Refining a nanobody against an Erythrobacter Rossmann fold protein

The target was a Rossmann fold domain-containing protein from Erythrobacter sp., and the binder was a nanobody, a single antibody domain with three binding loops, CDR1 to CDR3.

Target sequence: MALAQYQVSELPESPLEASAAFFAEHLDAARSVACGGDLLIILPSAGPDHAEWRQAVARDMARDAAPSRVNVIGAGDQAQKETLIRYLADAKGVTGHYSQTND

Starting nanobody: EVQLQESGGGLVQAGGSLRLSCAASGSSISIHNAGWYRQAPGKQREVVAVISSGGGTAYVDSVKGRFTISRDNAKNTVYLQMNSLKPEDTAVYYCNVRLRPFRGLSEWGKGTLVTVSS

Structure prediction before any mutation:
């Protein structure tokens, strides 16, 4: 019943370059994990200018992977990350969402 | 076209460590994504760990904190460091590599047996 976690350690700072890098370098690996069950994609903390592409990833990945859930978080703080992971592991109706922790 | 050589499996006591290697060879190869999968007797093959070209990683929950996937792009080699091994980790471990993004074909290794005795 565990929630799989795909972790990305760094992405380019600009939203255009970060999204391009995600799709080119991470999408296929994340999809392969989502085939096996629910997935949380953990991205580096980023400003609000990244929110739209990250939300789109969450929505499109969730649609692609159904019935697996797929959610995305931006995580800078380890404690907040662990709290979100525990919440999302149990929140069976939650899919296609992007959340950012406080830094 | 691409050939995968897995190594590092064997018999180990619980609590021990093993390091699996998967070396890709062939002309003009560059690993895009790679992963380790395992299949225990009577079970379906499951993902153990994946690593992307961008360094993103994922682990199945049962191995988190104990296993580490890594890659050496200069050697076209992917590794799985397995620490604190448990009898439940006993399985045939397979390497899978993908050479291109987006619908690229993947290659599977032939598997290496890991047996963890109690």
């Amino acid at each position: 019943m565990a929630l799989a976690q795909y972790q990305v350690s760094e992405l380019p700072e600009s939203p255009l370059e970060a999204s391009a890098a995600f799709f080119a370098e991470h999408l296929d690996a994340a999809r392969s994990v989502a085939c096996g069950g629910d997935l949380l994609i953990i991205l580096p903390s980023a400003g609000p200018d990244h929110a739209e592409w990250r939300q789109a990833v969450a929505r499109d990945m969730a649609r692609d992977a159904a019935p697996s859930r797929v959610n995305v978080i931006g995580a800078g703080d380890q404690a907040q990350k662990e709290t979100l992971i525990r919440y999302l592991a149990d929140a069976k109706g939650v899919t296609g969402h992007y959340s950012q922790t406080n830094d | 076209e691409v050939q995968l050589q897995e190594s590092g499996g064997g018999l180990v006591q619980a609590g021990g460590s093993l390091r699996l290697s998967c070396a890709a060879s062939g002309s003009s190869i560059s690993i895009h994504n790679a992963g380790w999968y395992r299949q225990a007797p009577g079970k379906q093959r499951e993902v153990v760990a994946v690593i992307s070209s961008g360094g993103g990683t994922a682990y199945v929950d049962s191995v988190k904190g104990r296993f580490t996937i890594s890659r050496d792009n200069a050697k076209n080699t992917v590794y799985l460091q397995m620490n604190s091994l448990k009898p439940e980790d006993t399985a045939v471990y397979y390497c899978n590599v993908r050479l291109r993004p987006f619908r690229g074909l993947s290659e599977w290794g032939k598997g290496t047996l890991v047996t963890v005795s109690s």

The site comprised a target strand from A4 to Y6 and on to V8, a helical stretch from E25 to V33, and nearby loop residues. Numbering runs sequentially along each chain, without an antibody scheme, and residues belong to the nanobody unless assigned to the target. All structures and effects on binding were computed, and none was measured in an experiment. Each trial edited the running best, initially the starting nanobody.

Trial 1 combined G54N in CDR2 with F102E in CDR3. G54 had grazed target E25 and H26, while F102 had rested against target F23, A24 and L27, its backbone hydrogen-bonded to target D28. With both installed, the nanobody was predicted to be a far inferior binder. It could not be placed reliably on the target. A charge on that nonpolar patch was plausibly costly, although G54N may have contributed.

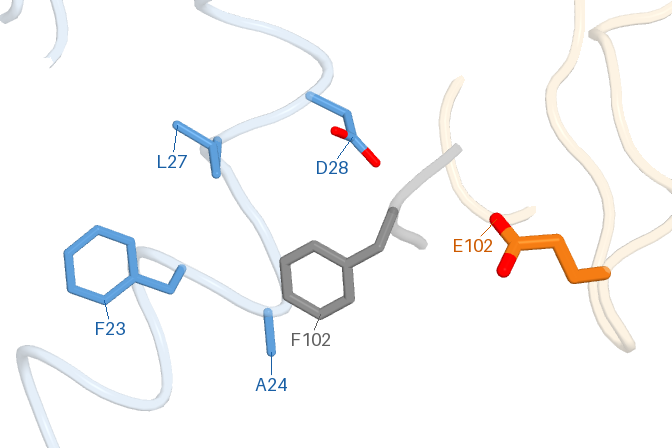
F102E laid onto the earlier pose beside target F23, A24, L27 and D28, with the old side chain gray, the new one orange and target residues blue. Dashes in these pictures mark polar contacts in a single prediction; the text follows the consensus of the predictions, so the two can differ.

Trial 2 paired T57G in CDR2 with R103N in CDR3. T57 had shared a backbone hydrogen bond with target Q7, and R103 had no lasting contact. The pair did essentially nothing to predicted binding and was not kept. G57 retained the bond, which needs no side chain. V50, R98 and P101 gained contacts with the target while S52 lost its bond to target E25, changes that may have offset each other.

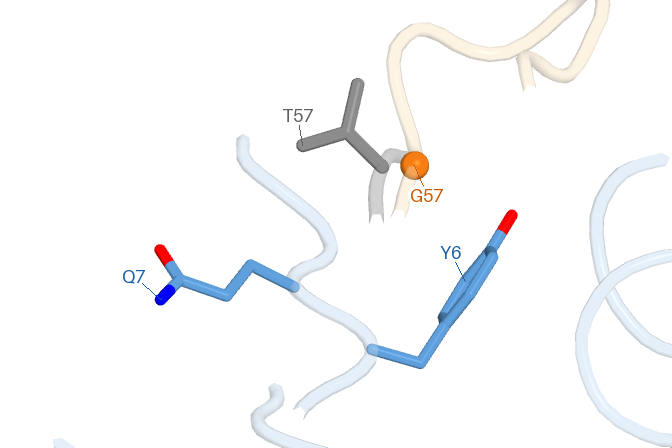
T57G beside target Y6 and Q7.

Trial 3 made G56M in CDR2 and F102W. G56 had brushed target Y6, Q7 and H26, and F102 had covered target F23, A24 and L27. Following these edits, the target was expected to be bound far worse than by the running best. No dependable complex emerged. Both edits added bulk, so either might have crowded the interface.

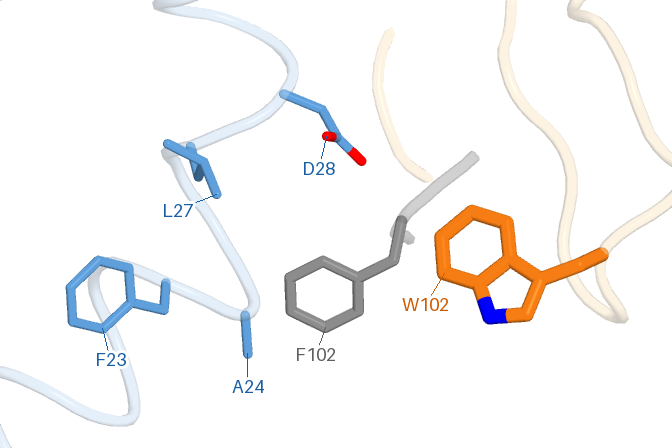
F102W laid onto the earlier pose, with target F23, A24, L27 and D28.

Trial 4 introduced N33T in CDR1 and R100L in CDR3. N33 had only skimmed target E25, D28 and A29, and R100 had no consistent partner. With these installed, the nanobody was modelled as a far superior binder and became the running best. T33 hydrogen-bonded to target D28 and the backbone of target A29, and nestled against that alanine. L100 made no stable contact. R98 and P101 gained packing against the helix, although V50 lost packing and F102 lost its backbone bond. Threonine's hydroxyl and methyl groups plausibly suited this partly polar surface, but neither edit was tested alone.

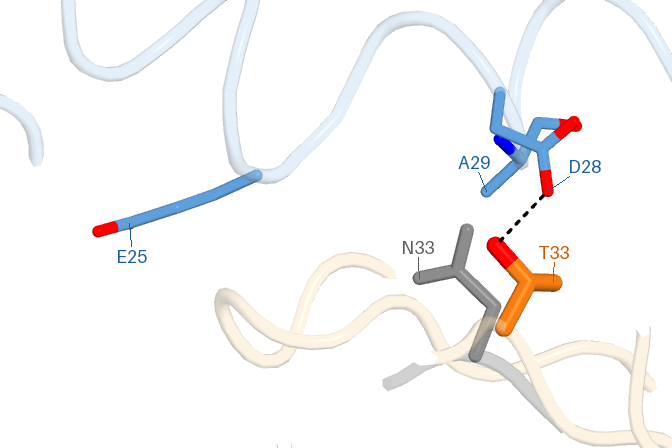
N33T beside target E25, D28 and A29.

Trial 5 tested S53R in CDR2, where serine had hydrogen-bonded to the backbone of target E25. Its computed effect was to reduce binding sharply relative to the running best. R53 lay against target E25 without that bond. A short hydroxyl side chain probably reached the backbone in a way that the long arginine could not.

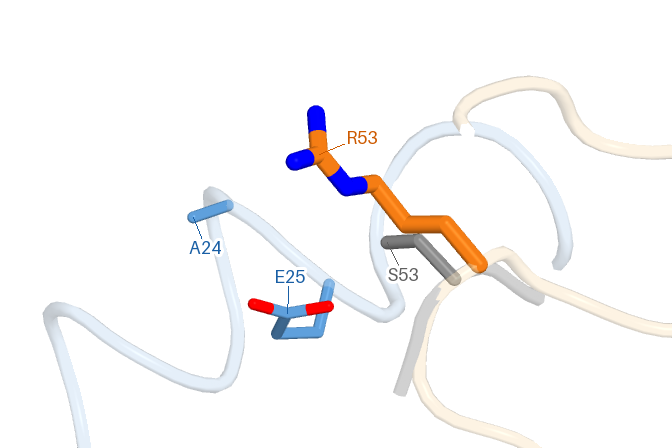
S53R beside target A24 and E25.

Trial 6 made R98Q in CDR3. R98 had formed a salt bridge with target D28 and leaned against both it and target S32. Following the edit, the target was predicted to be bound far more weakly. Q98 hydrogen-bonded to target S32, but the salt bridge disappeared, as did the bond from T33 to target D28. A neutral amide apparently could not replace the charge pairing.

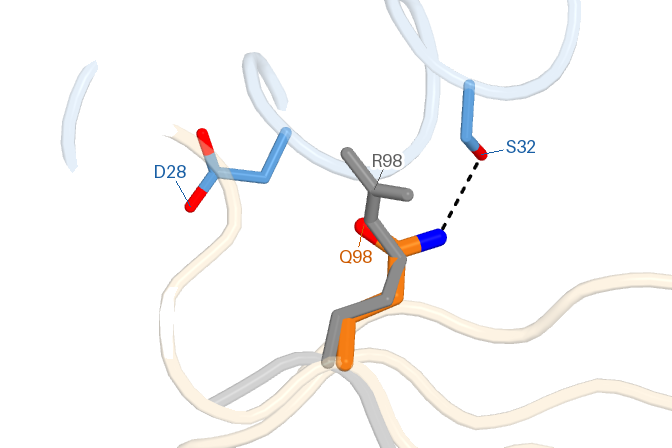
R98Q beside target D28 and S32.

Trial 7 combined G54H with R98L. In the running best, G54 shared a backbone hydrogen bond with target E25, and R98 engaged target D28 and S32. With both edits in place, the nanobody was expected to be a much poorer binder. H54 rested on target E25, and L98 scarcely reached the arginine's partners. Y59 and D61 gained backbone bonds, but T33 lost its bond to target D28, and S52 its bonds to target Y6 and H26. Either the missing charge or a disturbed CDR2 could have been responsible.

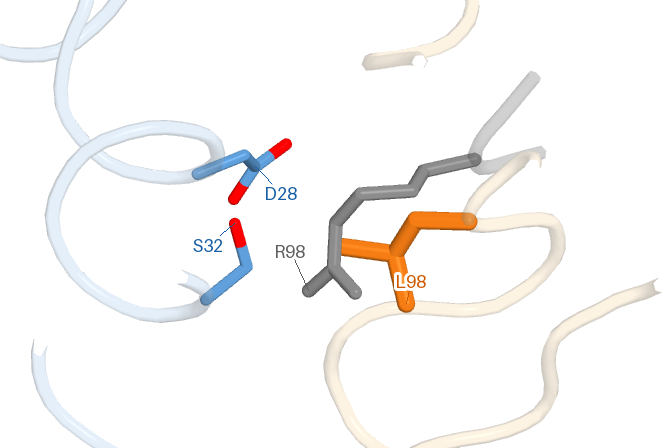
R98L beside target D28 and S32.

Trial 8 tried R98N alone, again replacing the salt-bridge partner of target D28. What this did to modelled binding was to weaken it greatly. N98 made only glancing contact with target D28 and S32. Together with the glutamine and leucine variants, this suggested that the position needed arginine's reach, its positive charge, or both.

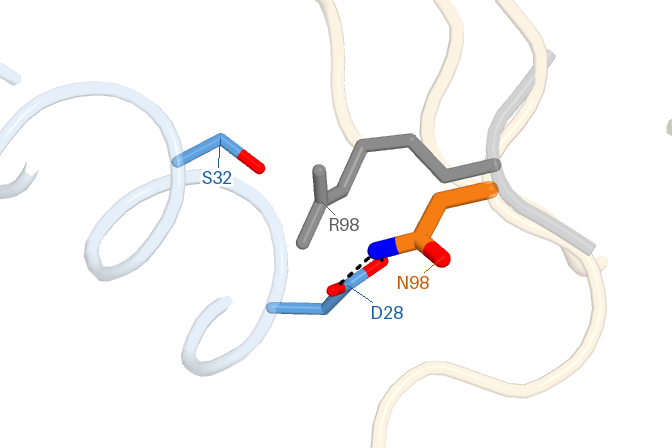
R98N beside target D28 and S32.

Trial 9 made T57I, at the residue whose backbone paired with target Q7. Following this edit, the target was expected to be bound worse than by the running best. I57 kept the pairing, and V50 and K64 gained contacts, but S53 lost its bond to target E25. The larger, nonpolar side chain may have shifted the loop.

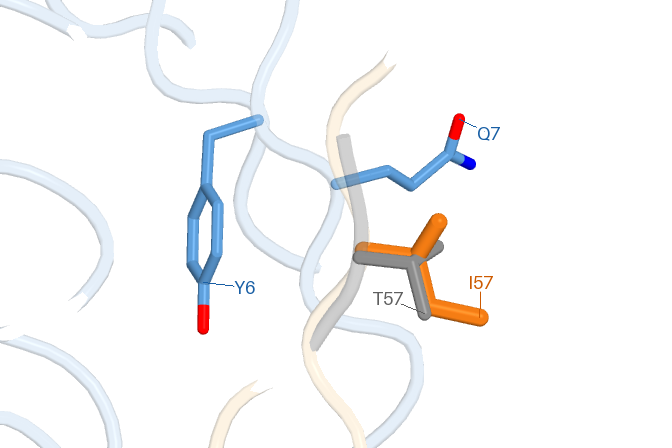
T57I beside target Y6 and Q7.

Trial 10 tested A58G in CDR2, removing a methyl group that had sat against target Y6 and V33. With A58G installed, the nanobody was predicted to be a far better binder, and the edit joined N33T and R100L in the running best. G58 only brushed target Q5, Y6 and V33, but V50 now pressed against target Y6 and V33, and framework V47 reached target V33. Removing the methyl probably let these valines settle closer. That apparently outweighed the loss of hydrogen bonds from T33 to target D28 and from S53 and G54 to target E25.

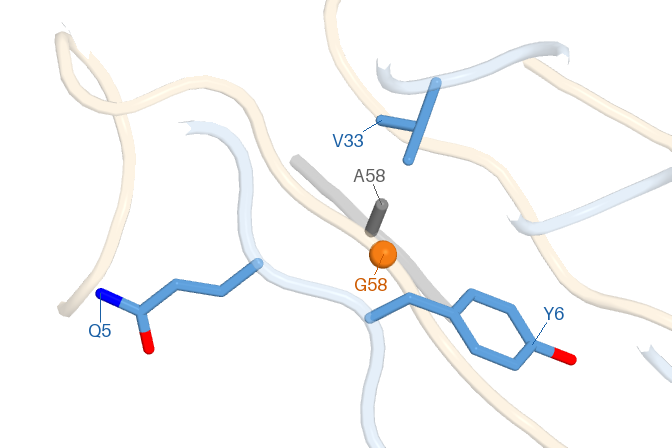
A58G beside target Q5, Y6 and V33.

Trial 11 made S52Q in CDR2. S52 had hydrogen-bonded to target Y6, H26 and the backbone of target E25, linking strand and helix. The computed effect was a steep fall in binding relative to the new running best. The variant had no trustworthy placement. Glutamine can also form hydrogen bonds, but was probably too long for this junction.

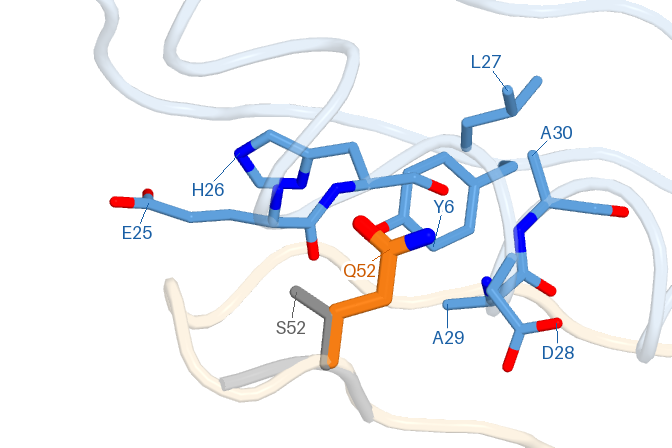
S52Q laid onto the earlier pose, with target Y6 and E25 through A30.

Trial 12 paired G55S and Y59N in CDR2. G55 had lightly touched target H26, and Y59 had paired its backbone with target Q5. Following these edits, the target was predicted to be bound less well. N59 kept the pairing, and S55 skimmed target Q7, S9 and H26. Farther away, P101 and F102 lost packing against target D28, and F102 traded target L27 for F23. The contacts did not reveal which edit was costly.

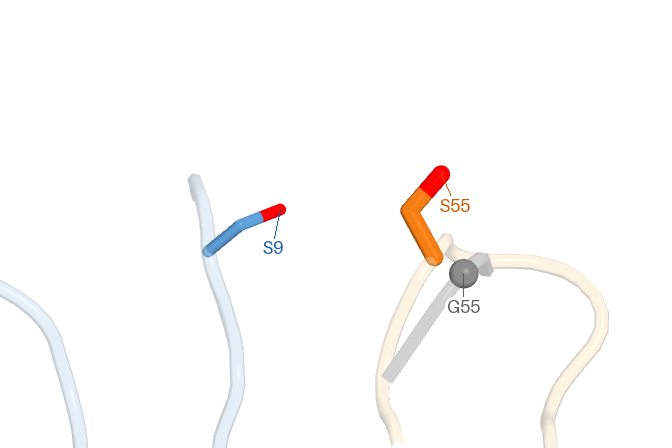
G55S beside target S9.

Trial 13 tested T33I, where threonine still rested against target A29. With isoleucine installed, the nanobody was modelled as a roughly equivalent binder, and T33 stayed. I33 contacted target D28 and A29, while P101 and F102 each gave up some packing. The hydroxyl therefore seemed dispensable in this background, with either branched side chain able to cover the helix.

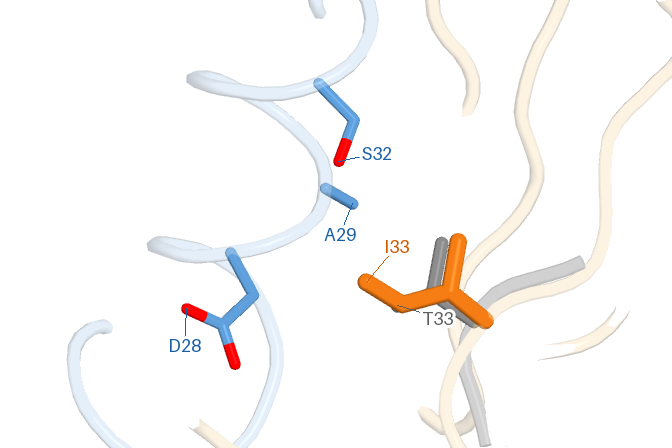
T33I beside target D28, A29 and S32.

Trial 14 combined G54K and G56S. G54 had lain loosely by target E25 and H26, and G56 by target Y6, Q7, V8 and H26. What the pair did to predicted binding was to reduce it severely. K54 settled against target E25 and S56 against target Y6, but S52 lost its whole hydrogen-bond network. Side chains in this glycine-rich turn may have pushed S52 out of position, a cost the new contacts did not repay.

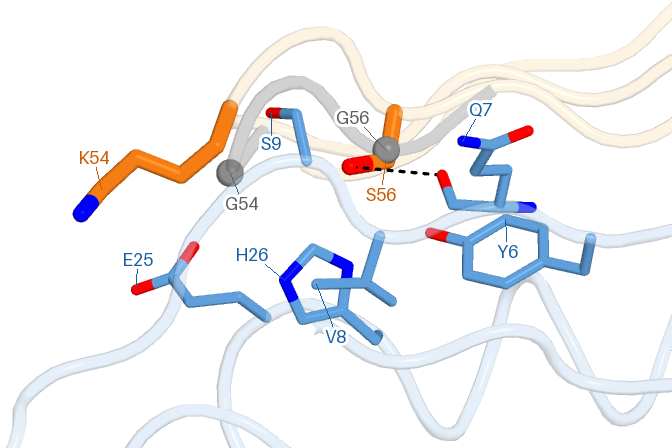
G56S and G54K beside target Y6 through S9, E25 and H26.

Trial 15 made G58N and Y59F. G58 had sat lightly against target Q5, Y6 and V33, and Y59 had bonded to the backbone of target Q5. Following these edits, the target was expected to be bound far worse. No reliable binding arrangement was found. Since phenylalanine can make the same backbone bond, crowding at position 58 seemed the likelier cause, though it was not isolated.

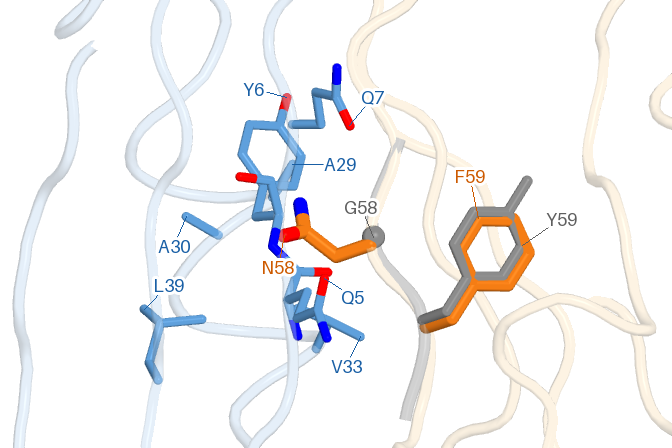
G58N and Y59F laid onto the earlier pose, with target residues including Q5, Y6 and V33.

Trial 16 returned to T57G, now alone, at the backbone partner of target Q7. With it installed, the nanobody was predicted to be an inferior binder. The pairing survived and some contacts appeared elsewhere, but S52 lost its bond to target E25 and R98 its salt bridge. Added flexibility may have let the nanobody shift. The neutral result in trial 2 involved another background and a companion edit, so the cost appeared to depend on context.

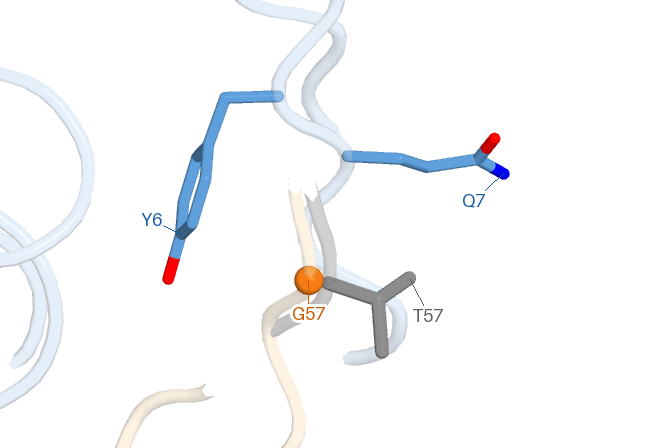
T57G beside target Y6 and Q7.

Trial 17 tested G56R, at the glycine bordering target Y6, Q7, V8 and H26. Its modelled effect was a large drop in binding. The complex could not be predicted with confidence. As with methionine and serine here, there was probably too little room, and this time the position was edited alone.

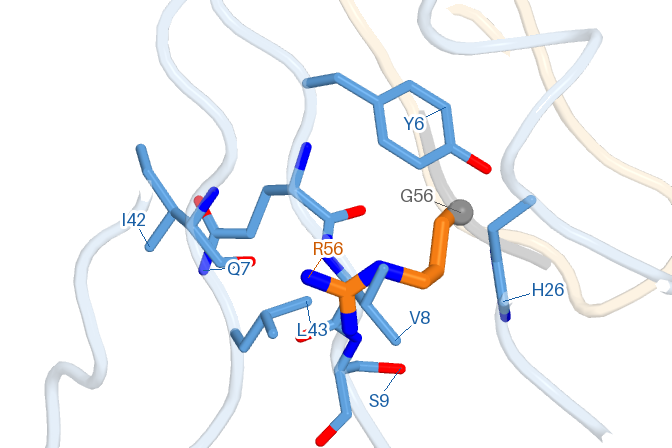
G56R laid onto the earlier pose, with target residues including Y6 through S9 and H26.

Trial 18 combined V50P and S52F in CDR2. V50 had fitted against target Y6, A29 and V33, and S52 had bonded to target Y6, E25 and H26. Following these edits, the target was predicted to be bound far worse than by the running best. No credible pose emerged. Proline could have distorted the nanobody's strand, while phenylalanine put a bulky ring in place of a bonding hydroxyl.

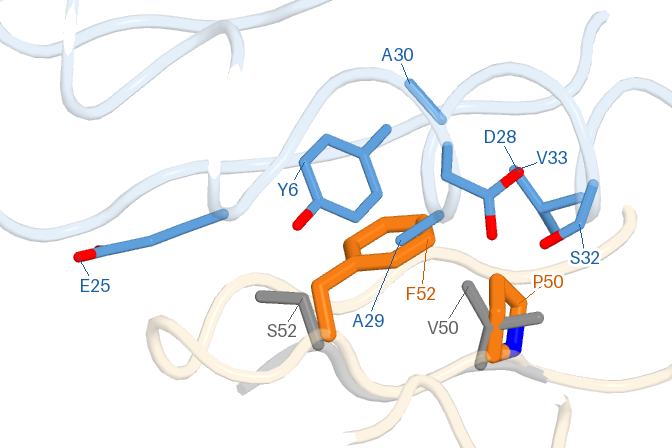
S52F and V50P laid onto the earlier pose, with target residues including Y6, E25, A29 and V33.

The best design overall came from trial 10 and carried N33T, A58G and R100L. It was predicted to bind far better than the starting nanobody, with a confidently modelled interface.

Final nanobody: EVQLQESGGGLVQAGGSLRLSCAASGSSISIHTAGWYRQAPGKQREVVAVISSGGGTGYVDSVKGRFTISRDNAKNTVYLQMNSLKPEDTAVYYCNVRLLPFRGLSEWGKGTLVTVSS

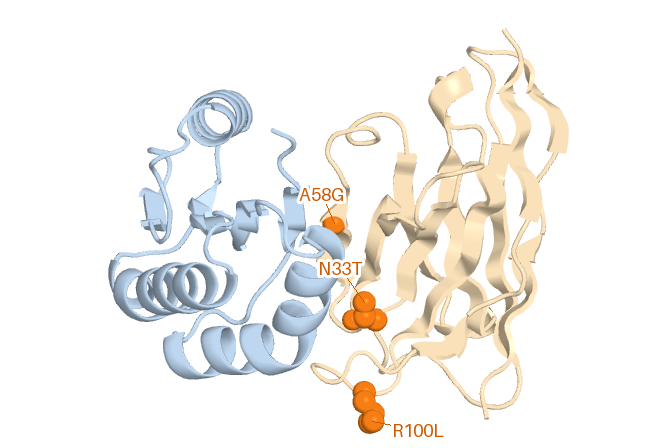
The whole final complex, with the target pale blue, the nanobody pale orange and side chains that differ from the start as orange spheres.

The predictions favored a compact CDR2 lying close to the target's strand and helix. That meant a small hydroxyl at position 52 for target Y6, E25 and H26, serine at 53, and glycines at 54 to 56 and at 58, with nonpolar V47 and V50 covering target V33. Positions 57 and 59 paired through their backbones with target Q7 and Q5, and threonine was preferred at 57.

Along the helix, the predictions favored threonine or isoleucine at 33 against target A29, a long, positive arginine at 98 for target D28, and phenylalanine at 102 beside target L27, although 102 was only varied alongside other edits. L100 had no evident interface role. The changes to avoid were added bulk in the CDR2 turn, a neutral residue at 98, and new contacts gained at the expense of the S52 hydrogen bonds.